# Tuning a minibinder against a gammaproteobacterial integrase

The target was an integrase from Gammaproteobacteria, possibly a single domain of it.

Target sequence: MVSLSVNITNAAVISALIRAETLIMFLSAKGVQVKSVSLRHAQPVIRIARHAWCDEIKKQGRARFDHTGNDRFGRFRQGVYLDESGCRVVWSESIH

Starting minibinder: DKNKKIVLDTLEILIEVLTELNKEGKLKFPGEFDAIVIIIIVDETAKNLEKVTLKEVDGVNVLKIIVSPDADVKKLRKKVRKALKPD

Here is the predicted structure of the unmutated complex.
Amino acid sequence: MVSLSVNITNAAVISALIRAETLIMFLSAKGVQVKSVSLRHAQPVIRIARHAWCDEIKKQGRARFDHTGNDRFGRFRQGVYLDESGCRVVWSESIH
Amino acid sequence: DKNKKIVLDTLEILIEVLTELNKEGKLKFPGEFDAIVIIIIVDETAKNLEKVTLKEVDGVNVLKIIVSPDADVKKLRKKVRKALKPD
């Protein structure tokens, strides 16, 4: 046998999808709605609807924030949580 | 509920298809780099939507999947495999 079917990049992509699936199962069990999943450079980014779980992460000091824009009703920011699996969880929330 | 199921089903399809094609040596990456961007979007306003595209953008392979919550999983699997297995 000569042709190995898996190189390190392919294995990293498959591994990342498995880690994303595991995290999404956890989030879904908490009642969190997943809106999209993207994978860039083998890092999953899971976009979710704002949820009480996000508030828990914020209280624990485990959320980062950035400003992503304004809408008609005020400013909003993106919350970011980096999970131990290497997945990012992101959500949008209003700020006063 | 439906969004949770279709997202998990889509991820399982991707894992299975990528694993199968990779083992067969038939995984299609048309760009010059082995980097791939995978984007899964749930369109809650659509009905019976299973859209799968693979395109090279600036040397990066972009696999985009747009599904409605009521997407047909069997059709989705066939489209994912066709997009990744090609020619």
């Amino acid at each position: 046998m000569v042709s190995l079917s898996v190189n390190i990049t392919n294995a990293a992509v498959i591994s990342a999808l498995i880690r994303a699936e595991t995290l999404i199962m956890f989030l879904s069990a908490k009642g969190v709605q997943v809106k999209s999943v993207s994978l860039r450079h083998a890092q999953p980014v899971i976009r979710i609807a704002r949820h009480a779980w996000c508030d828990e992460i914020k209280k624990q000091g485990r959320a980062r924030f950035d400003h992503t824009g304004n809408d008609r009703f005020g400013r909003f920011r993106q919350g970011v949580y980096l999970d131990e699996s290497g997945c990012r969880v992101v959500w949008s929330e209003s700020i006063h | 509920d439906k969004n949770k199921k279709i997202v998990l089903d889509t991820l399982e399809i991707l894992i299975e298809v990528l694993t199968e094609l990779n083992k067969e040596g038939k995984l299609k990456f048309p760009g010059e780099f082995d980097a791939i961007v995978i984007i899964i979007i749930v369109d809650e306003t659509a009905k019976n939507l299973e859209k799968v595209t693979l395109k090279e953008v600036d040397g990066v392979n972009v696999l985009k999947i747009i599904v409605s919550p009521d997407a047909d999983v069997k059709k989705l699997r066939k489209k994912v495999r066709k997009a990744l297995k090609p020619d």

All structures and changes in binding described here were predicted by computer, with nothing measured at the bench.

## The first helix and the loop that follows it

The starting design served as the first template, the best design so far on which each variant was built. Mutating E to Y at position 12, in the binder's first helix, was predicted to be neutral and was not kept. Binder E12 had sat close to another negative charge, target E21. Tyrosine removed that pairing but only grazed E21, so relieving the apparent repulsion was not enough to help.

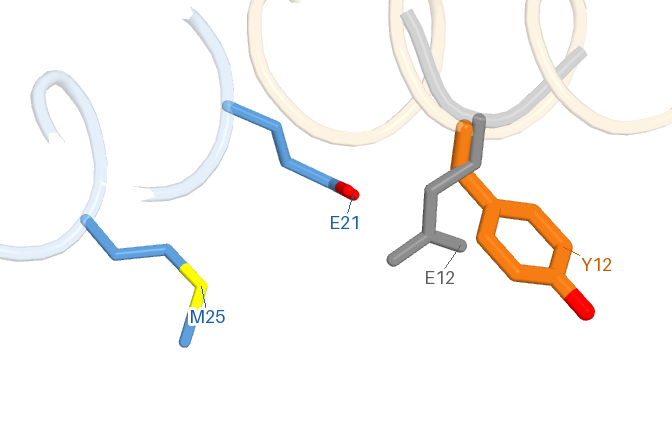
E to Y at position 12 is shown with target E21 and M25, with the old side chain gray, the new one orange and target residues blue. These views use one predicted model apiece and draw its polar contacts as dashes; only those that persist from model to model count as bonds in the text.

Computed binding fell sharply with L to Q at position 18. This helix leucine had rested against target I14, and the variant could not be placed reliably on the target. A polar amide was probably a poor partner for that hydrocarbon side chain.

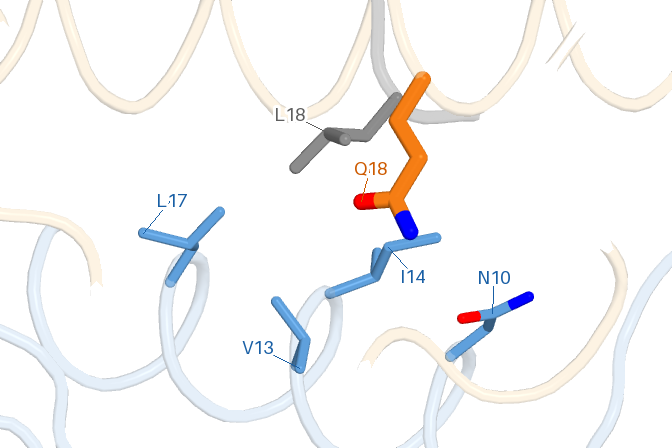
L to Q at position 18 is laid onto the template's pose, beside target N10, V13, I14 and L17.

In the loop, F to N at position 29 was computed to be unfavorable. The phenylalanine had only brushed target N10, and asparagine made no consistent contact. Yet the binder shifted: its L14 met target L17, its V37 left target R40, and its I38 lost both target L17 and a backbone hydrogen bond to target L39. The ring may have supported the binder's own shape.

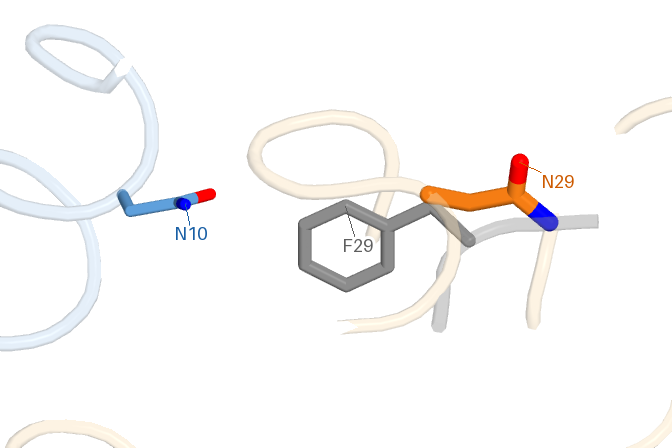
F to N at position 29 appears with target N10.

Back in the helix, L to R at position 8 left computed binding about level, and the template stood. Leucine had lain against target I24 and M25, whereas arginine touched E21 and M25, and binder I15 lost its contact with E21. Arginine's long aliphatic stem perhaps stood in for leucine.

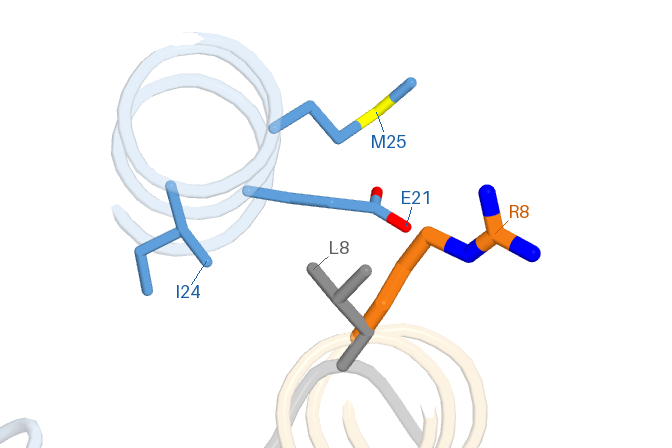
L to R at position 8 is drawn with target E21, I24 and M25.

The modelled interface deteriorated badly with V to A at position 7. Valine had nestled against target I24 and V34, and with alanine no dependable binding arrangement emerged. Removing two methyl groups likely left a gap between hydrophobic surfaces.

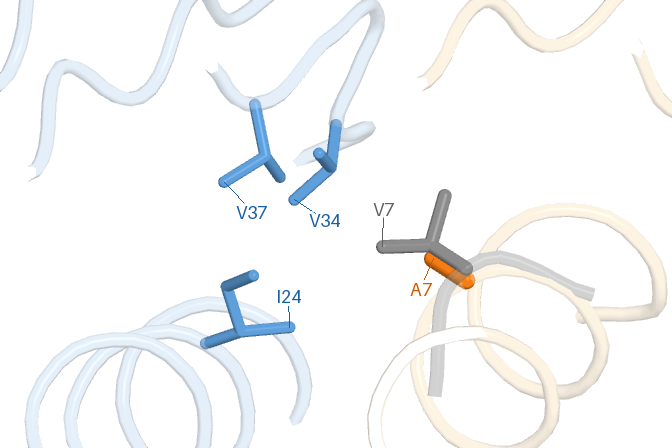
V to A at position 7 is shown with target I24, V34 and V37.

## The paired strand

The mutation I to Y at position 40 was predicted to be neutral and was set aside. Isoleucine had met target V37 through both packing and a backbone hydrogen bond, while tyrosine only skimmed target S36. The backbone bond to target L39 passed from binder I38 to binder V37, which traded packing on target R40 for L39, and binder L14 replaced I38 against target L17. These rearrangements may have offset the loss.

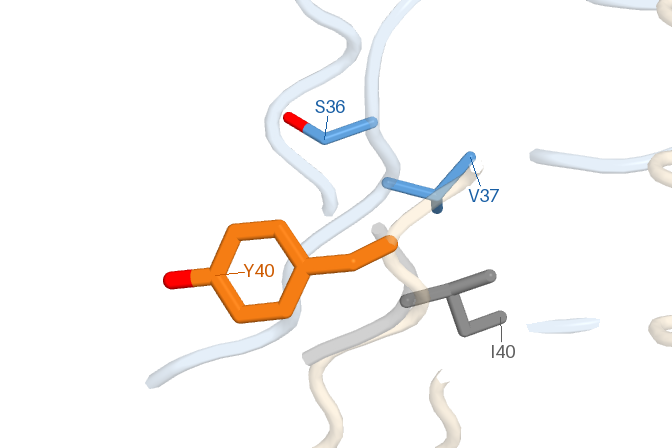
I to Y at position 40 appears beside target S36 and V37.

Shortening I to V at position 38 made little difference to computed binding, so isoleucine stayed. Valine no longer reached target L17 but preserved the packing and backbone hydrogen bond with target L39. Both residues are beta-branched and suit a strand, which may explain the tolerance.

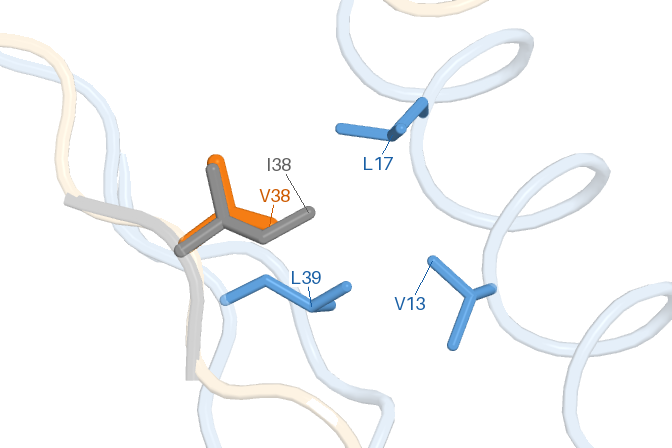
I to V at position 38 is drawn with target V13, L17 and L39.

## Facing the target's helical surface

Changing T to L at position 19 was computed to be neutral and was not carried forward. Leucine settled against target I14, which threonine had scarcely reached. However, binder I15, N22 and I40 lost their packing on target E21, N10 and V37, respectively, possibly cancelling the local gain.

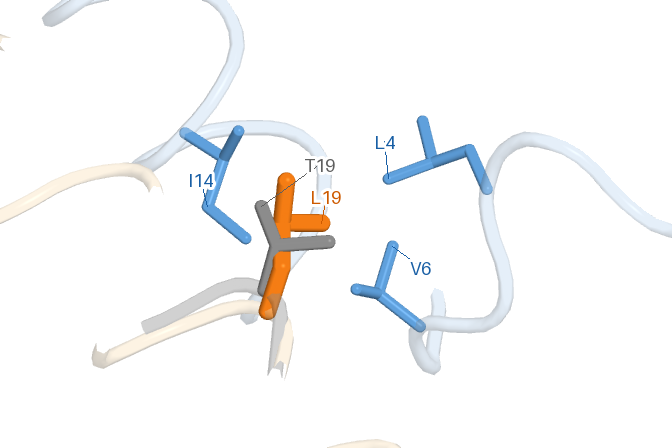
T to L at position 19 is shown with target L4, V6 and I14.

The loop mutation D to L at position 34 was predicted to be strongly deleterious. Aspartate had made only glancing contact with target T9, which did not explain why the variant lacked a trustworthy bound structure. Aspartate often stabilizes turns, and it may have done so here.

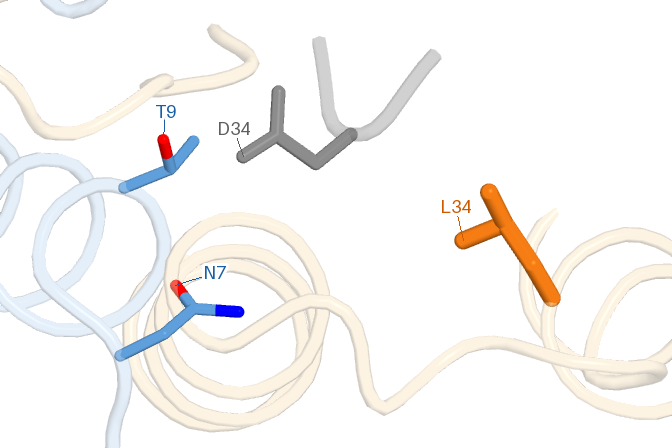
D to L at position 34 is laid onto the template's pose, near target N7 and T9.

With L to F at position 18, the modelled interface was about as good as before, and leucine was retained. The ring kept target I14 and added V13, while binder L14 took over target L17 from binder I38. Taken with the glutamine variant, this suggested that hydrophobic character mattered more here than exact shape.

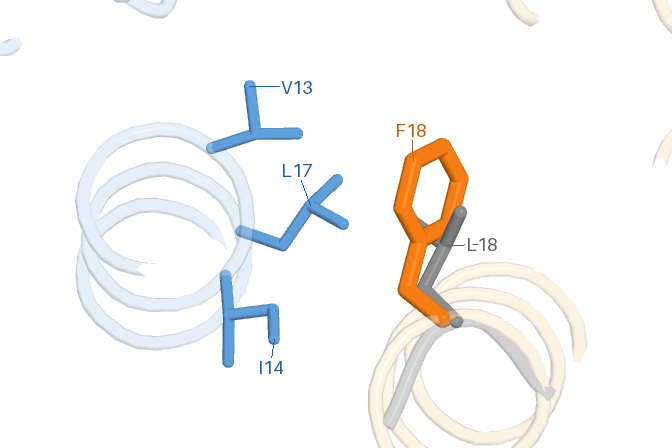
L to F at position 18 appears with target V13, I14 and L17.

Replacing L with N at position 11 sent computed binding steeply down. Leucine had leaned on target E21, and the variant's position on the target became uncertain. Even glutamate offers a nonpolar stem to pack against, and asparagine, which is polar and less suited to helices, probably served it poorly.

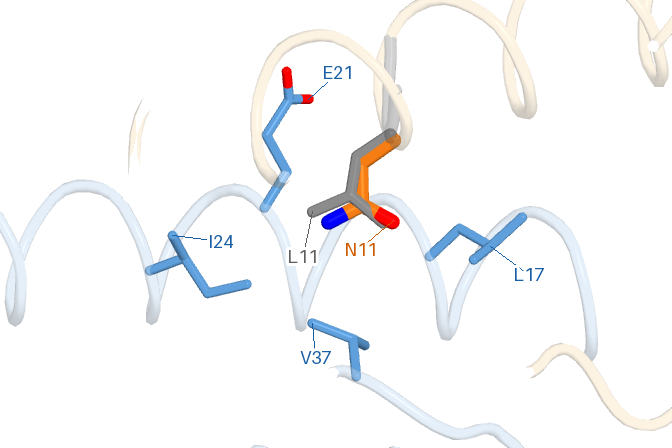
L to N at position 11 is laid onto the template's pose, with target L17, E21, I24 and V37.

The variant with E to L at position 12 was computed to be unfavorable, leaving the starting design as the template. Like tyrosine, leucine removed the charge near target E21 and hardly touched that residue. The contacts did not reveal why it fared worse.

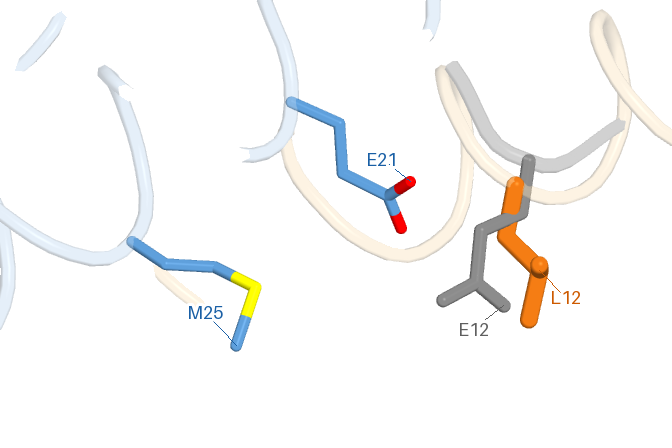
E to L at position 12 is drawn with target E21 and M25.

## The strand and its flanking loops

The modelled interface improved greatly with F to P at position 33, and this variant became the template. Phenylalanine had found no stable partner on the target, whereas proline lay against target T9, H41 and A42. Elsewhere, binder D1 reached target Q33, binder N3 hydrogen-bonded to the backbone of target V34, and the backbone of binder G31 bonded to target T9, although binder I15 lost target E21. Proline restricts the backbone and may have held the loop in a shape that fitted the target.

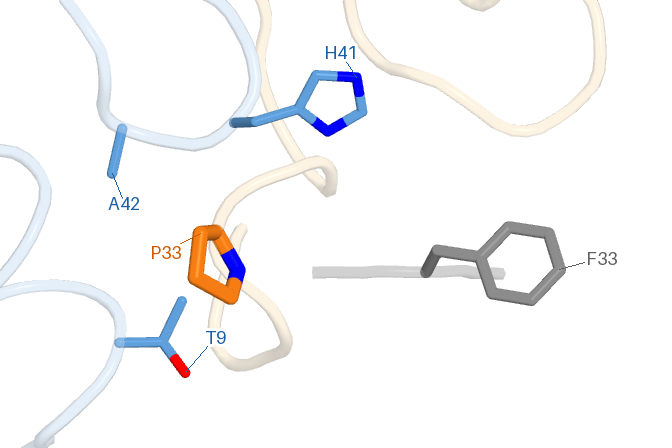
F to P at position 33 is shown with target T9, H41 and A42, with the old binder laid onto the new pose.

Past the strand's other end, E to Y at position 44 was predicted to be beneficial and joined P33 in the template. Glutamate had hydrogen-bonded to target Q33. Tyrosine instead packed against Q33 and bonded to the backbone of target V34. Binder K4 gained a hydrogen bond to the backbone of target S28, while the recent contacts of binder D1, N3 and G31 disappeared. Tyrosine's combination of a broad ring and hydrogen bonding plausibly suited this target loop.

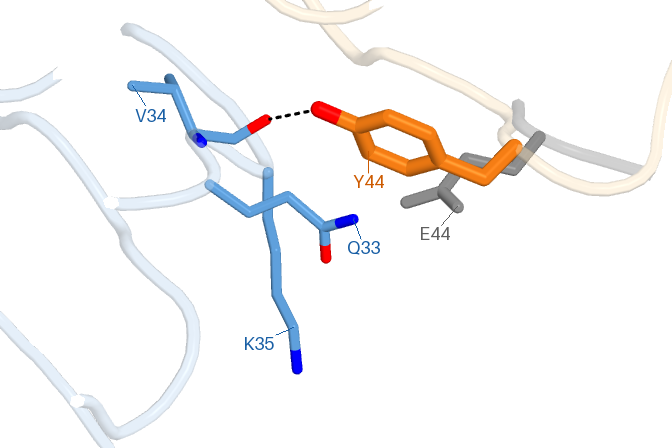
E to Y at position 44 appears with target Q33, V34 and K35.

Computed binding hardly moved with I to K at position 39, which was not adopted. Both residues made only marginal contact with target V37 and S38. Side chains alternate sides along a strand, so this one probably pointed away from the surface packed by binder I38 and I40.

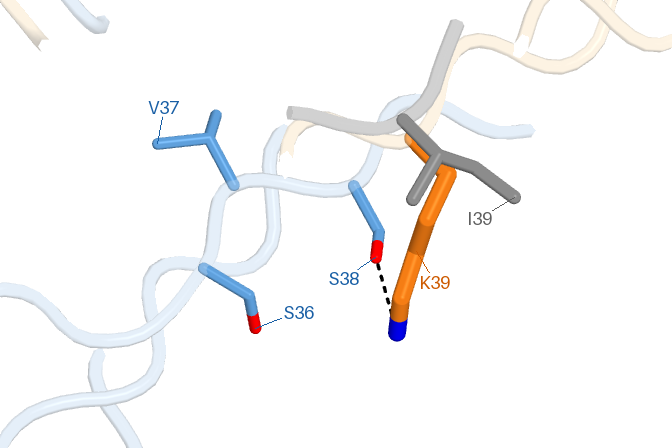
I to K at position 39 is drawn with target S36, V37 and S38.

Mutating G to I at position 31 raised computed binding, and the mutation was kept. In the template, this loop glycine had no lasting target contact. Isoleucine packed against target N10 and I14, while binder L27 lost N10. Binder P33 also gained a backbone hydrogen bond with target H41 and packing on A42. The branched side chain may have both extended the hydrophobic contact and steadied the loop.

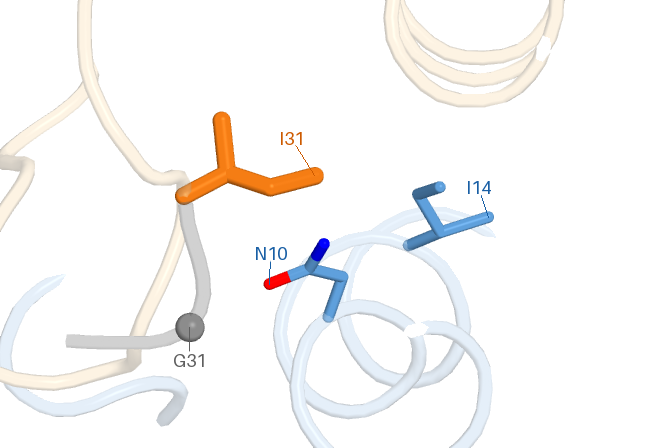
G to I at position 31 is shown with target N10 and I14, with the old binder laid onto the new pose.

## The whole interface

The best design overall combined F to P at position 33, E to Y at position 44 and G to I at position 31. Its predicted binding was far better than that of the start, and its interface was modelled with confidence.

Final minibinder: DKNKKIVLDTLEILIEVLTELNKEGKLKFPIEPDAIVIIIIVDYTAKNLEKVTLKEVDGVNVLKIIVSPDADVKKLRKKVRKALKPD

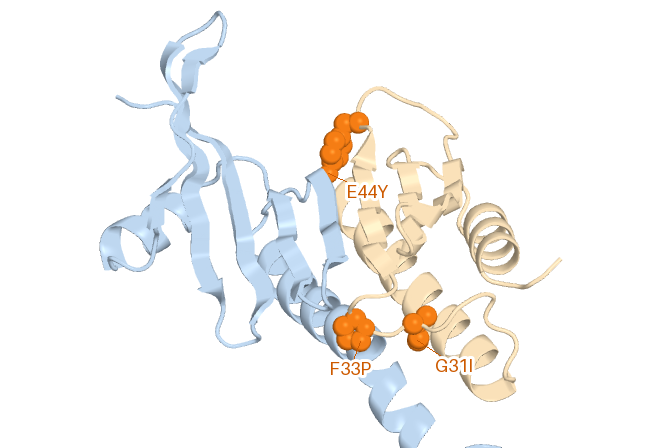
The final complex is shown with the target pale blue, the binder pale orange and the side chains that differ from the start as orange spheres.

Against this target, the predictions favored a helix with a hydrophobic face: binder V7, L8, L11, I15 and L18, set against the target's helical surface from I14 to M25. Position 7 appeared to need more bulk than alanine, position 11 preferred leucine to asparagine, and position 18 accepted leucine or phenylalanine. Position 8 tolerated arginine.

Alongside the helix, they favored a strand whose positions 38, 40 and 42 paired through the backbone with target L39, V37 and K35. The side chains tested along it were forgiving. The gains came from the flanking loops, with a branched hydrophobic residue at 31, proline at 33 and tyrosine at 44.

The predictions argued against polar amides at binder positions 11 and 18, and against leucine as a remedy for the like charges at position 12. They also discouraged treating lightly contacting loop residues as expendable: binder F29 and D34 were both costly to replace in the variants tried, and D34 hydrogen-bonded to target H41 in the final model.